Side-chain changes in a minibinder against a Lysobacter amidohydrolase

How can a helical protein grip a surface made mostly of loops, where charged and polar groups mingle with exposed hydrophobic ones? This site on a Lysobacter amidohydrolase poses that problem to an 86-residue minibinder, which must compete with water for every polar partner.

Target sequence: MGCDIHVHLERRDERGRFVEIPQVPDEYPLGVRNYSRFAFLAGVRNWANIIPLSSPRGLPHDVSATVREQSDEWDVDGHSHSWLTLHELLTFDYDQPLLFREGGRDPRCTEATYRELLDEEFLSELRDLQASGVARVVFWFDN

Starting binder: SRQEELRERRRRNNEDFNEELERTIDTMNMLNNLLHRLEHAPDAGSPETQRKIAQVEQDYYQKDDYEERLEREQRQEKERIRRLMQ

Predicted complex (target, then binder):
Amino acid sequence: MGCDIHVHLERRDERGRFVEIPQVPDEYPLGVRNYSRFAFLAGVRNWANIIPLSSPRGLPHDVSATVREQSDEWDVDGHSHSWLTLHELLTFDYDQPLLFREGGRDPRCTEATYRELLDEEFLSELRDLQASGVARVVFWFDN
Amino acid sequence: SRQEELRERRRRNNEDFNEELERTIDTMNMLNNLLHRLEHAPDAGSPETQRKIAQVEQDYYQKDDYEERLEREQRQEKERIRRLMQ
Repeated sequence: MGCDIHVHLERRDERGRFVEIPQVPDEYPLGVRNYSRFAFLAGVRNWANIIPLSSPRGLPHDVSATVREQSDEWDVDGHSHSWLTLHELLTFDYDQPLLFREGGRDPRCTEATYRELLDEEFLSELRDLQASGVARVVFWFDN
Repeated sequence: SRQEELRERRRRNNEDFNEELERTIDTMNMLNNLLHRLEHAPDAGSPETQRKIAQVEQDYYQKDDYEERLEREQRQEKERIRRLMQ
């Protein structure tokens, strides 16, 4: 039993509206089951007890129709809906030391950074998404 | 209707599980922090502190077992609902 992320990519069209970038078969950017990534993105399955980039924001009010339809198909099985812009993800300082919520984690690793908690594929996937014109990732989880 | 009742049962199961899992994770993190403080206290070698350490370790393992049961029960309830929806 585990938690999975469901990621949908959006770009802006020429009028500034969000439209979904279609999924490519066998390519699941940011879609791997990785609890450190979930904790960072949304505070979900936060065994690392870190301060995330953001708490869940819900679906964006201007979400593309196709992404909203996908979220609706998950109905009550989806949880912790959120979104993050590529700008936010790429300007975050991954080399800062991890910040932890109350309750702590093992102090012997207090010098660890967000980069060390996350994996190199995470950052390279973000750069690939930017190069492909992605403006925003919209996501939710199931159990 | 039956379908509406099963949808509501599914919703409650998901919400209850997420809340309880979060509380359990928080508790286990607090127990780890307490254990670290006791192990590094000036009186860590005393019999009283060693008894406290043992109790905190026991509480942690009990919570860990509870977390495994919580996940198992959540999986079982999801499967029961799935069968009823067929």

All structures and binding effects here are computed estimates that only experiments could confirm. Each trial alters the working design, the best variant so far, and changes always refer to binder residues.

Trial 1. Q: In helix 1, Met28 rests against the target's Trp47 and Asn29 against its Asn49. What does M28K+N29E do? A: It is expected to reduce affinity sharply, and no reliable bound arrangement emerges. Placing charges against neutral partners may be costly, though this pair cannot show which change is responsible.

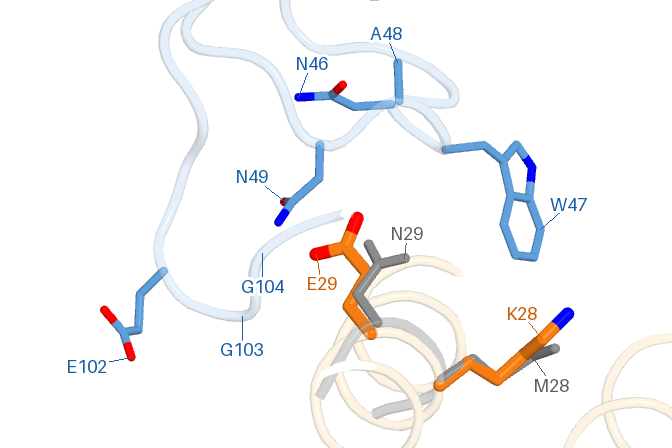
M28K+N29E overlaid on the earlier pose near target Trp47 and Asn49, with old side chains gray, new ones orange and target residues blue. Only one of the repeated predictions is pictured each time, with dashes for its possible hydrogen bonds; some don't hold up in repeat predictions, and the text doesn't count them.

Trial 2. Q: What if N29E alone replaces the amide beside the target's Asn49? A: This too is expected to be a much weaker binder, with no dependable placement. Glutamate is enough to do the damage, perhaps because a carboxylate is harder to strip of water and cannot donate hydrogen bonds.

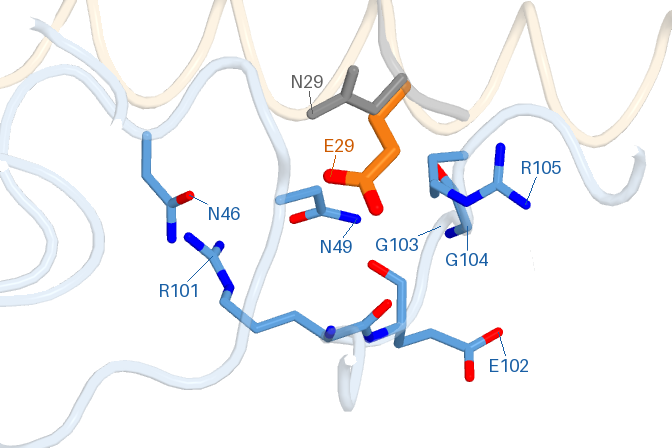
N29E overlaid on the earlier pose near target Asn46 and Asn49.

Trial 3. Q: Farther along helix 1, His36 lies against the target's Pro107. How does H36Q fare? A: It underperforms badly in silico, so the starting binder remains the working design. Its position on the target is too uncertain to assign contacts, but a flat ring may offer packing that flexible glutamine cannot.

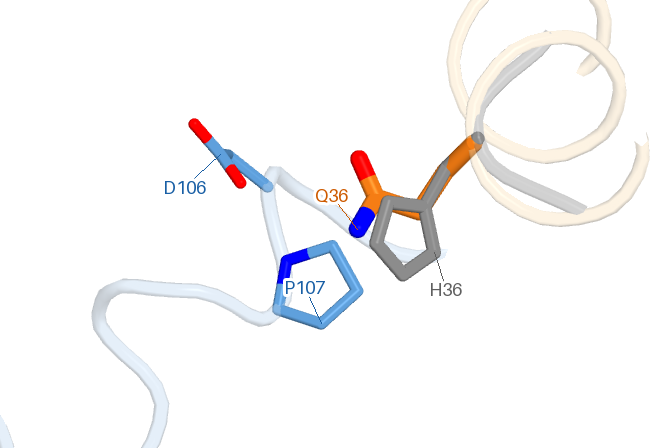
H36Q overlaid on the earlier pose near target Asp106 and Pro107.

Trial 4. Q: Arg75 in helix 2 touches the target's Met1. What follows from R75Y? A: The change is expected to enhance affinity greatly and is carried forward. Tyr75 still meets Met1, and an aromatic ring probably suits methionine better than a charged group does. The binder also shifts: its Asn32 reaches target Arg101 and the Pro107 backbone, its Asn33 hydrogen-bonds to target Asn49, and its Asp26 loses a salt bridge to Arg101.

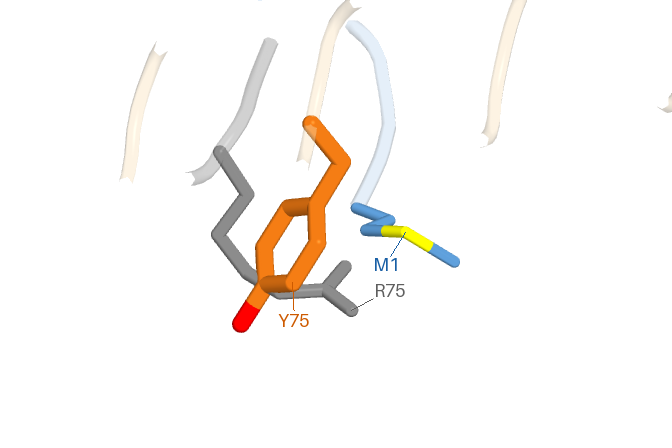
R75Y beside target Met1.

Trial 5. Q: Glu22 in helix 1 has no lasting target contact, while Tyr60 in helix 2 lies against the target's Arg101 and Pro107, hydrogen-bonding to the arginine. What about E22Q+Y60W? A: The pair outperforms in silico, and both changes are kept. Gln22 only grazes target Gly43, whereas Trp60 spreads across target Arg101, Arg105, Asp106 and Pro107. The broader ring is the likelier cause, although neither change is isolated and packing also rearranges along helix 1.

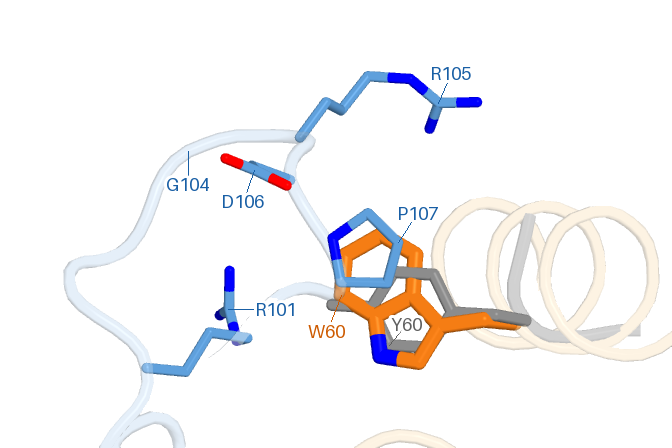
Y60W among target Arg101, Arg105, Asp106 and Pro107.

Trial 6. Q: Neighboring Tyr61 leans on the target's Arg105 and Pro107. What is the effect of Y61Q? A: Predicted affinity is about the same, and tyrosine stays. Gln61 merely brushes Arg105, but binder Glu68 gains a salt bridge to that arginine, possibly offsetting the lost packing.

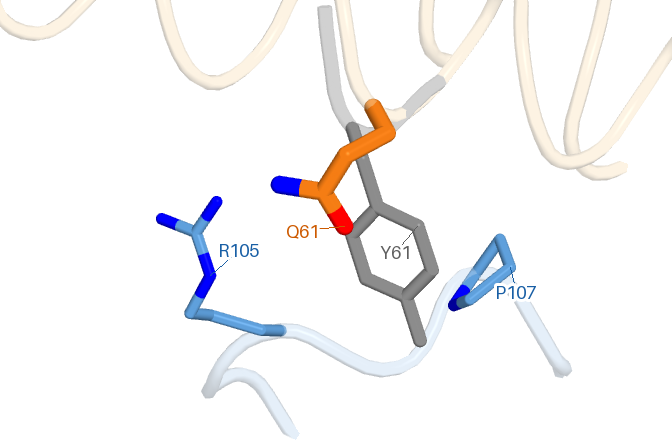
Y61Q beside target Arg105 and Pro107.

Trial 7. Q: Binder Asn29 now hydrogen-bonds to the target's Asn46 backbone and touches its Asn49. How does N29Q compare? A: It roughly matches the working design in silico and is not adopted. Glutamine preserves both contacts. Set beside the similarly sized glutamate tried earlier, this suggests that a neutral amide matters more than length.

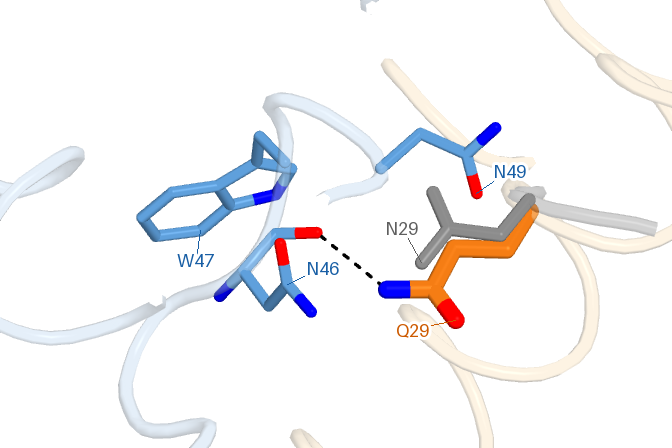
N29Q near target Asn46, Trp47 and Asn49.

Trial 8. Q: Asn18 in helix 1 touches the target's His79 and hydrogen-bonds to its Asn143, while Glu57 in helix 2 forms a salt bridge with its Arg108. What does N18S+E57V do? A: A far weaker binder is expected, and the pair is dropped. No trustworthy complex is predicted. Serine may be too short to reach its partners and valine cannot pair with a charge, so either or both could be responsible.

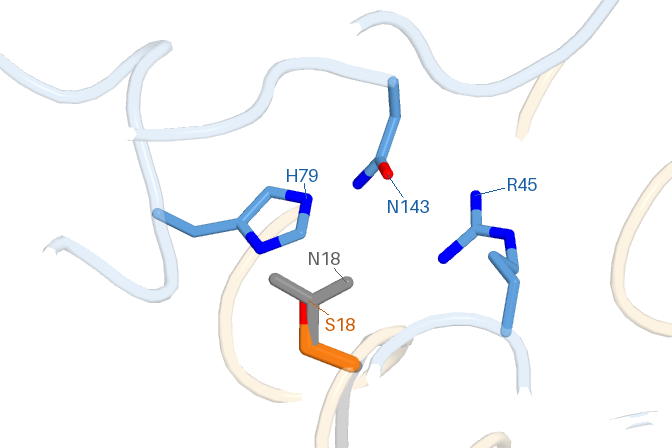
N18S overlaid on the earlier pose near target Arg45, His79 and Asn143.

Trial 9. Q: Glu67 in helix 2 sits against the target's Trp47. What comes of E67A? A: This variant is expected to be a stronger binder and becomes the working design. Alanine keeps the contact, and binder Met28 returns to Trp47. Binder Arg10 and Phe17 also settle against target Val76 and Arg45, respectively. Removing a carboxylate probably gives the tryptophan more comfortable, nonpolar surroundings.

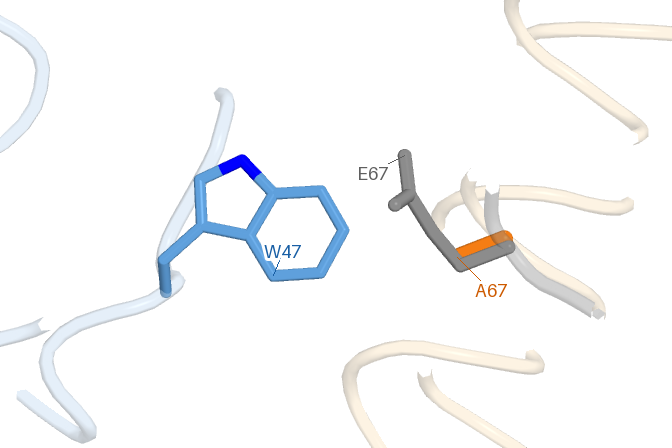
E67A beside target Trp47.

Trial 10. Q: Early in helix 1, Arg10 touches the target's Val76 and pairs with its Asp77, while Asn14 hydrogen-bonds to the Val76 backbone. How does R10G+N14M fare? A: It is expected to reduce affinity and is set aside. Gly10 makes no lasting contact, Met14 turns to target Asn143, and binder Arg7 loses its hold on target Asp75 and Val76. Glycine may loosen the helix, and methionine cannot replace the amide's hydrogen bond.

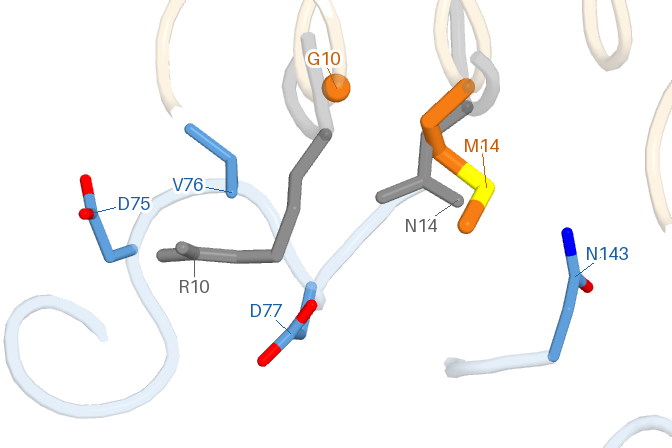
R10G+N14M near target Asp75, Val76, Asp77 and Asn143.

Trial 11. Q: Binder Asn18 meets the target's His79 and Asn143, and Glu71 in helix 2 skims its Met1, Arg45 and Trp47. What about N18Q+E71M? A: Little difference in affinity is expected, and neither change is kept. Gln18 hydrogen-bonds to target Arg45 and His79, and Met71 rests on Trp47. Binder Phe17 and Ile25 lose contact with Arg45, so gains and losses may cancel.

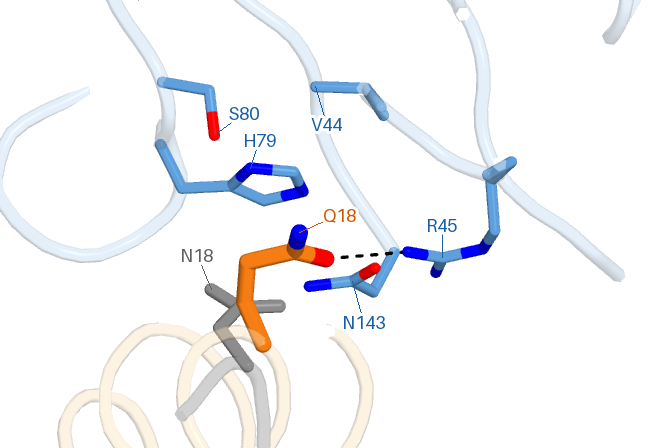
N18Q near target Arg45, His79 and Asn143.

Trial 12. Q: What happens when R10S replaces the arginine that contacts the target's Val76 and Asp77? A: The variant performs about equally in silico, and arginine stays. Serine hardly reaches either residue, so this salt bridge appears dispensable. The loss in trial 10 more likely stems from glycine itself or from N14M.

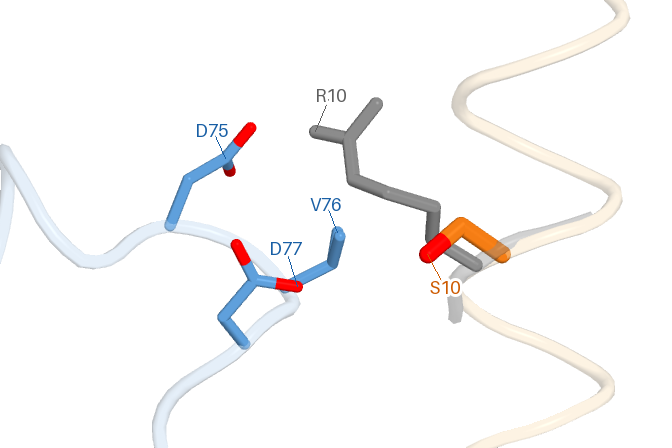
R10S near target Asp75, Val76 and Asp77.

Trial 13. Q: Asp65 in helix 2 forms a salt bridge with the target's Arg105, and binder Asn18 still meets its His79 and Asn143. What does N18Q+D65E do? A: Predicted affinity holds steady, and the working design stands. Gln18 again bonds to target Arg45 and His79, while Glu65 has no persistent partner. The lost bridge may be worth little, as is common for charge pairs exposed to water.

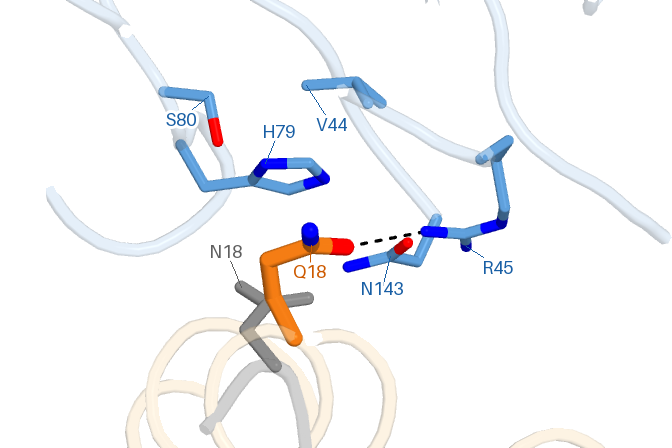
N18Q beside target Arg45, His79 and Asn143.

Trial 14. Q: Binder Arg10 contacts the target's Val76 and Asp77, and binder Trp60 covers its loop from Arg101 to Pro107. How does R10T+W60S compare? A: It underperforms in silico and is discarded. Thr10 still touches Val76, but Ser60 only grazes Pro107, and a new salt bridge from binder Asp64 to Arg101 does not make up the difference. Since position 10 tolerates serine, losing the large ring is the likelier cause.

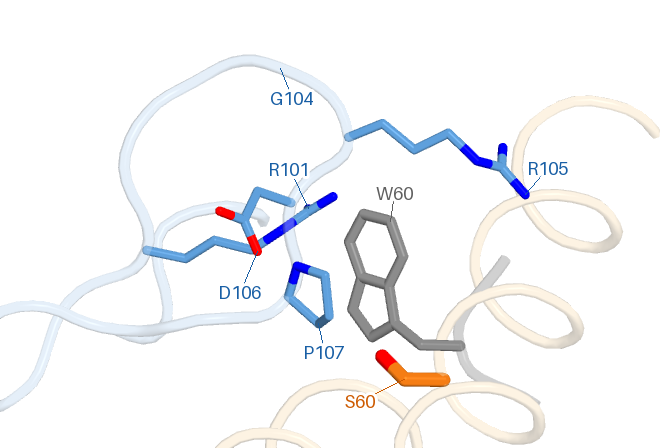
W60S among target Arg101, Arg105, Asp106 and Pro107.

Trial 15. Q: What does N18Q do by itself, replacing the asparagine beside the target's His79 and Asn143? A: It is expected to leave affinity essentially unchanged and is not retained. Glutamine trades the Asn143 hydrogen bond for bonds to target Arg45 and His79. Binder Asn14 gains bonds to the backbone of target Asp77 and Gly78, while binder Phe17 and Ile25 leave Arg45. This apparently even exchange implies that E71M and D65E also matter little.

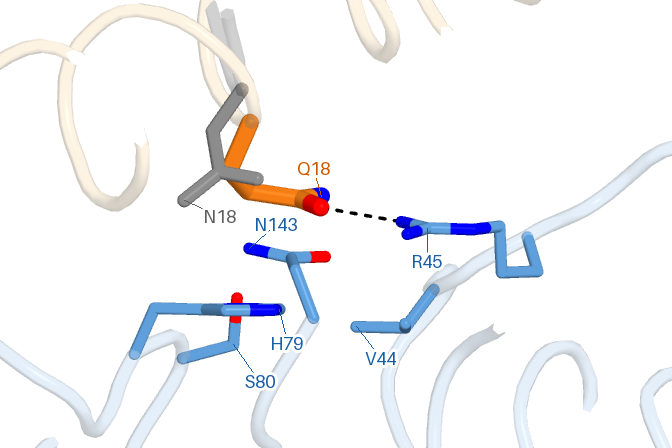
N18Q with target Arg45, His79, Ser80 and Asn143.

Trial 16. Q: Binder His36 now rests on Leu99, in a strand of the target. What follows from H36F? A: The two designs are about level in silico, so histidine stays. Phenylalanine keeps the Leu99 contact and also reaches target Glu111. Either ring seems to serve, although the glutamine comparison comes from an earlier pose.

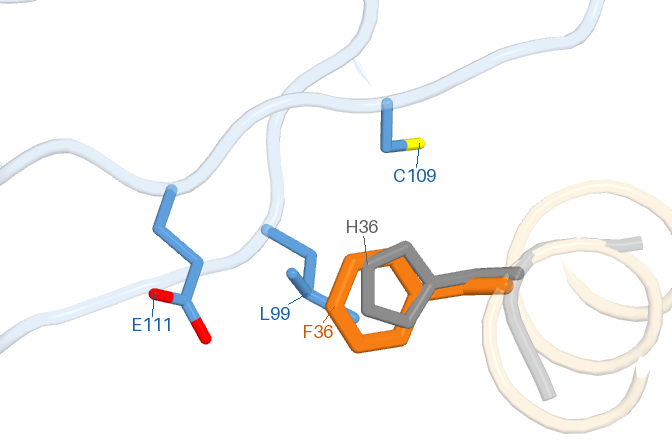
H36F near target Leu99, Cys109 and Glu111.

Trial 17. Q: Asn32 in helix 1 touches the target's Cys109. What is the effect of N32Y? A: A weaker binder is expected, and the change is dropped. Tyrosine hydrogen-bonds to target Ala48 and Asn49 and presses against Asn49, Arg101, Pro107 and Cys109. These added contacts do not explain the result, though crowding between the loops is one possibility.

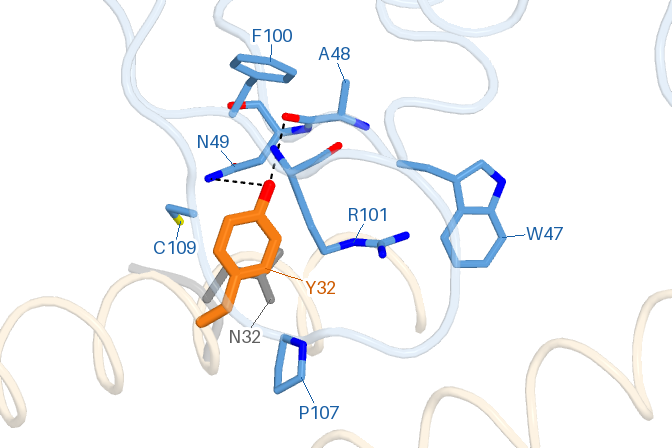
N32Y among target Ala48, Asn49, Arg101, Pro107 and Cys109.

Trial 18. Q: Asn33 in helix 1 hydrogen-bonds to the target's Asn49, and binder Trp60 lies across its Arg101, Arg105, Asp106 and Pro107. What does N33Q+W60Y do? A: The pair is expected to reduce affinity and is not kept. Tyr60 retains those partners and adds bonds to the backbone of Arg105 and Asp106. However, Gln33 scarcely reaches Asn49, and binder Asn29 loses its bond to the target's Asn46 backbone. The smaller ring, the disturbed amide network or both may be responsible.

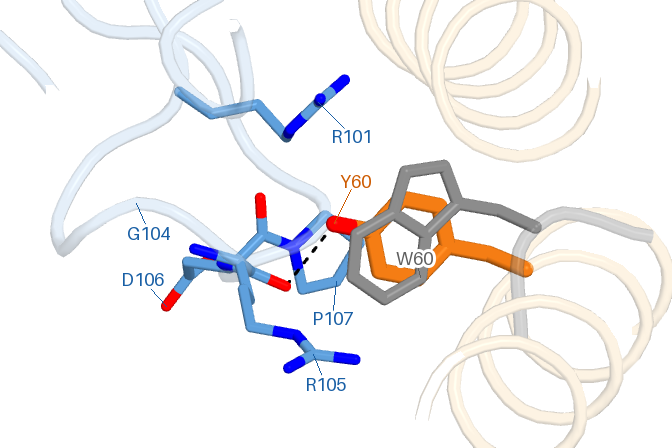
W60Y among target Arg101, Arg105, Asp106 and Pro107.

The best design overall is that of trial 9, which carries E22Q+Y60W+E67A+R75Y. It has a confidently predicted interface and is expected to be a much stronger binder than the start.

Final binder: SRQEELRERRRRNNEDFNEELQRTIDTMNMLNNLLHRLEHAPDAGSPETQRKIAQVEQDWYQKDDYAERLEREQYQEKERIRRLMQ

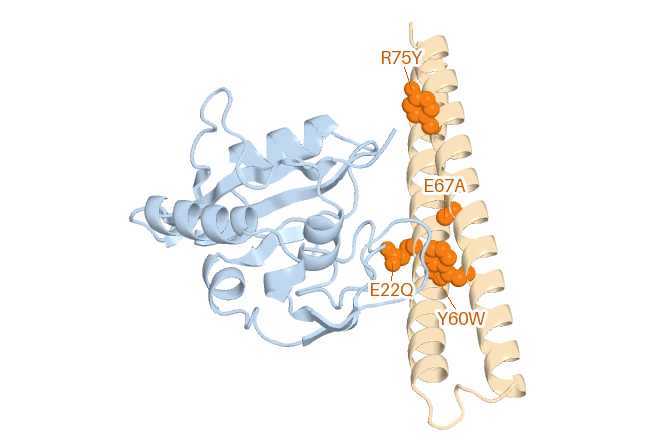
The final complex, with the target pale blue, the binder pale orange and side chains that differ from the start as orange spheres.

What does this target want from a binder? On helix 2, the predictions favor tyrosine at 75 against the target's Met1, a small nonpolar residue at 67 beside its Trp47, and probably tryptophan at 60 across its Arg101 to Pro107 loop. Binder Leu21, Ile25 and Met28 complete the hydrophobic setting of Trp47. On helix 1, they favor a neutral amide at 29, a compact side chain at 32 and a ring at 36. Amides at 14, 18 and 33, and glutamate at 57 facing target Arg108, also look worth keeping, though that evidence comes largely from paired changes.

Binder positions 10, 61, 65 and 71 appear more forgiving. The predictions argue against glutamate at 29 or 67, tyrosine at 32, glutamine at 36 and, less certainly, glycine at 10 or a small residue at 60. Extra contacts alone do not reliably improve predicted affinity.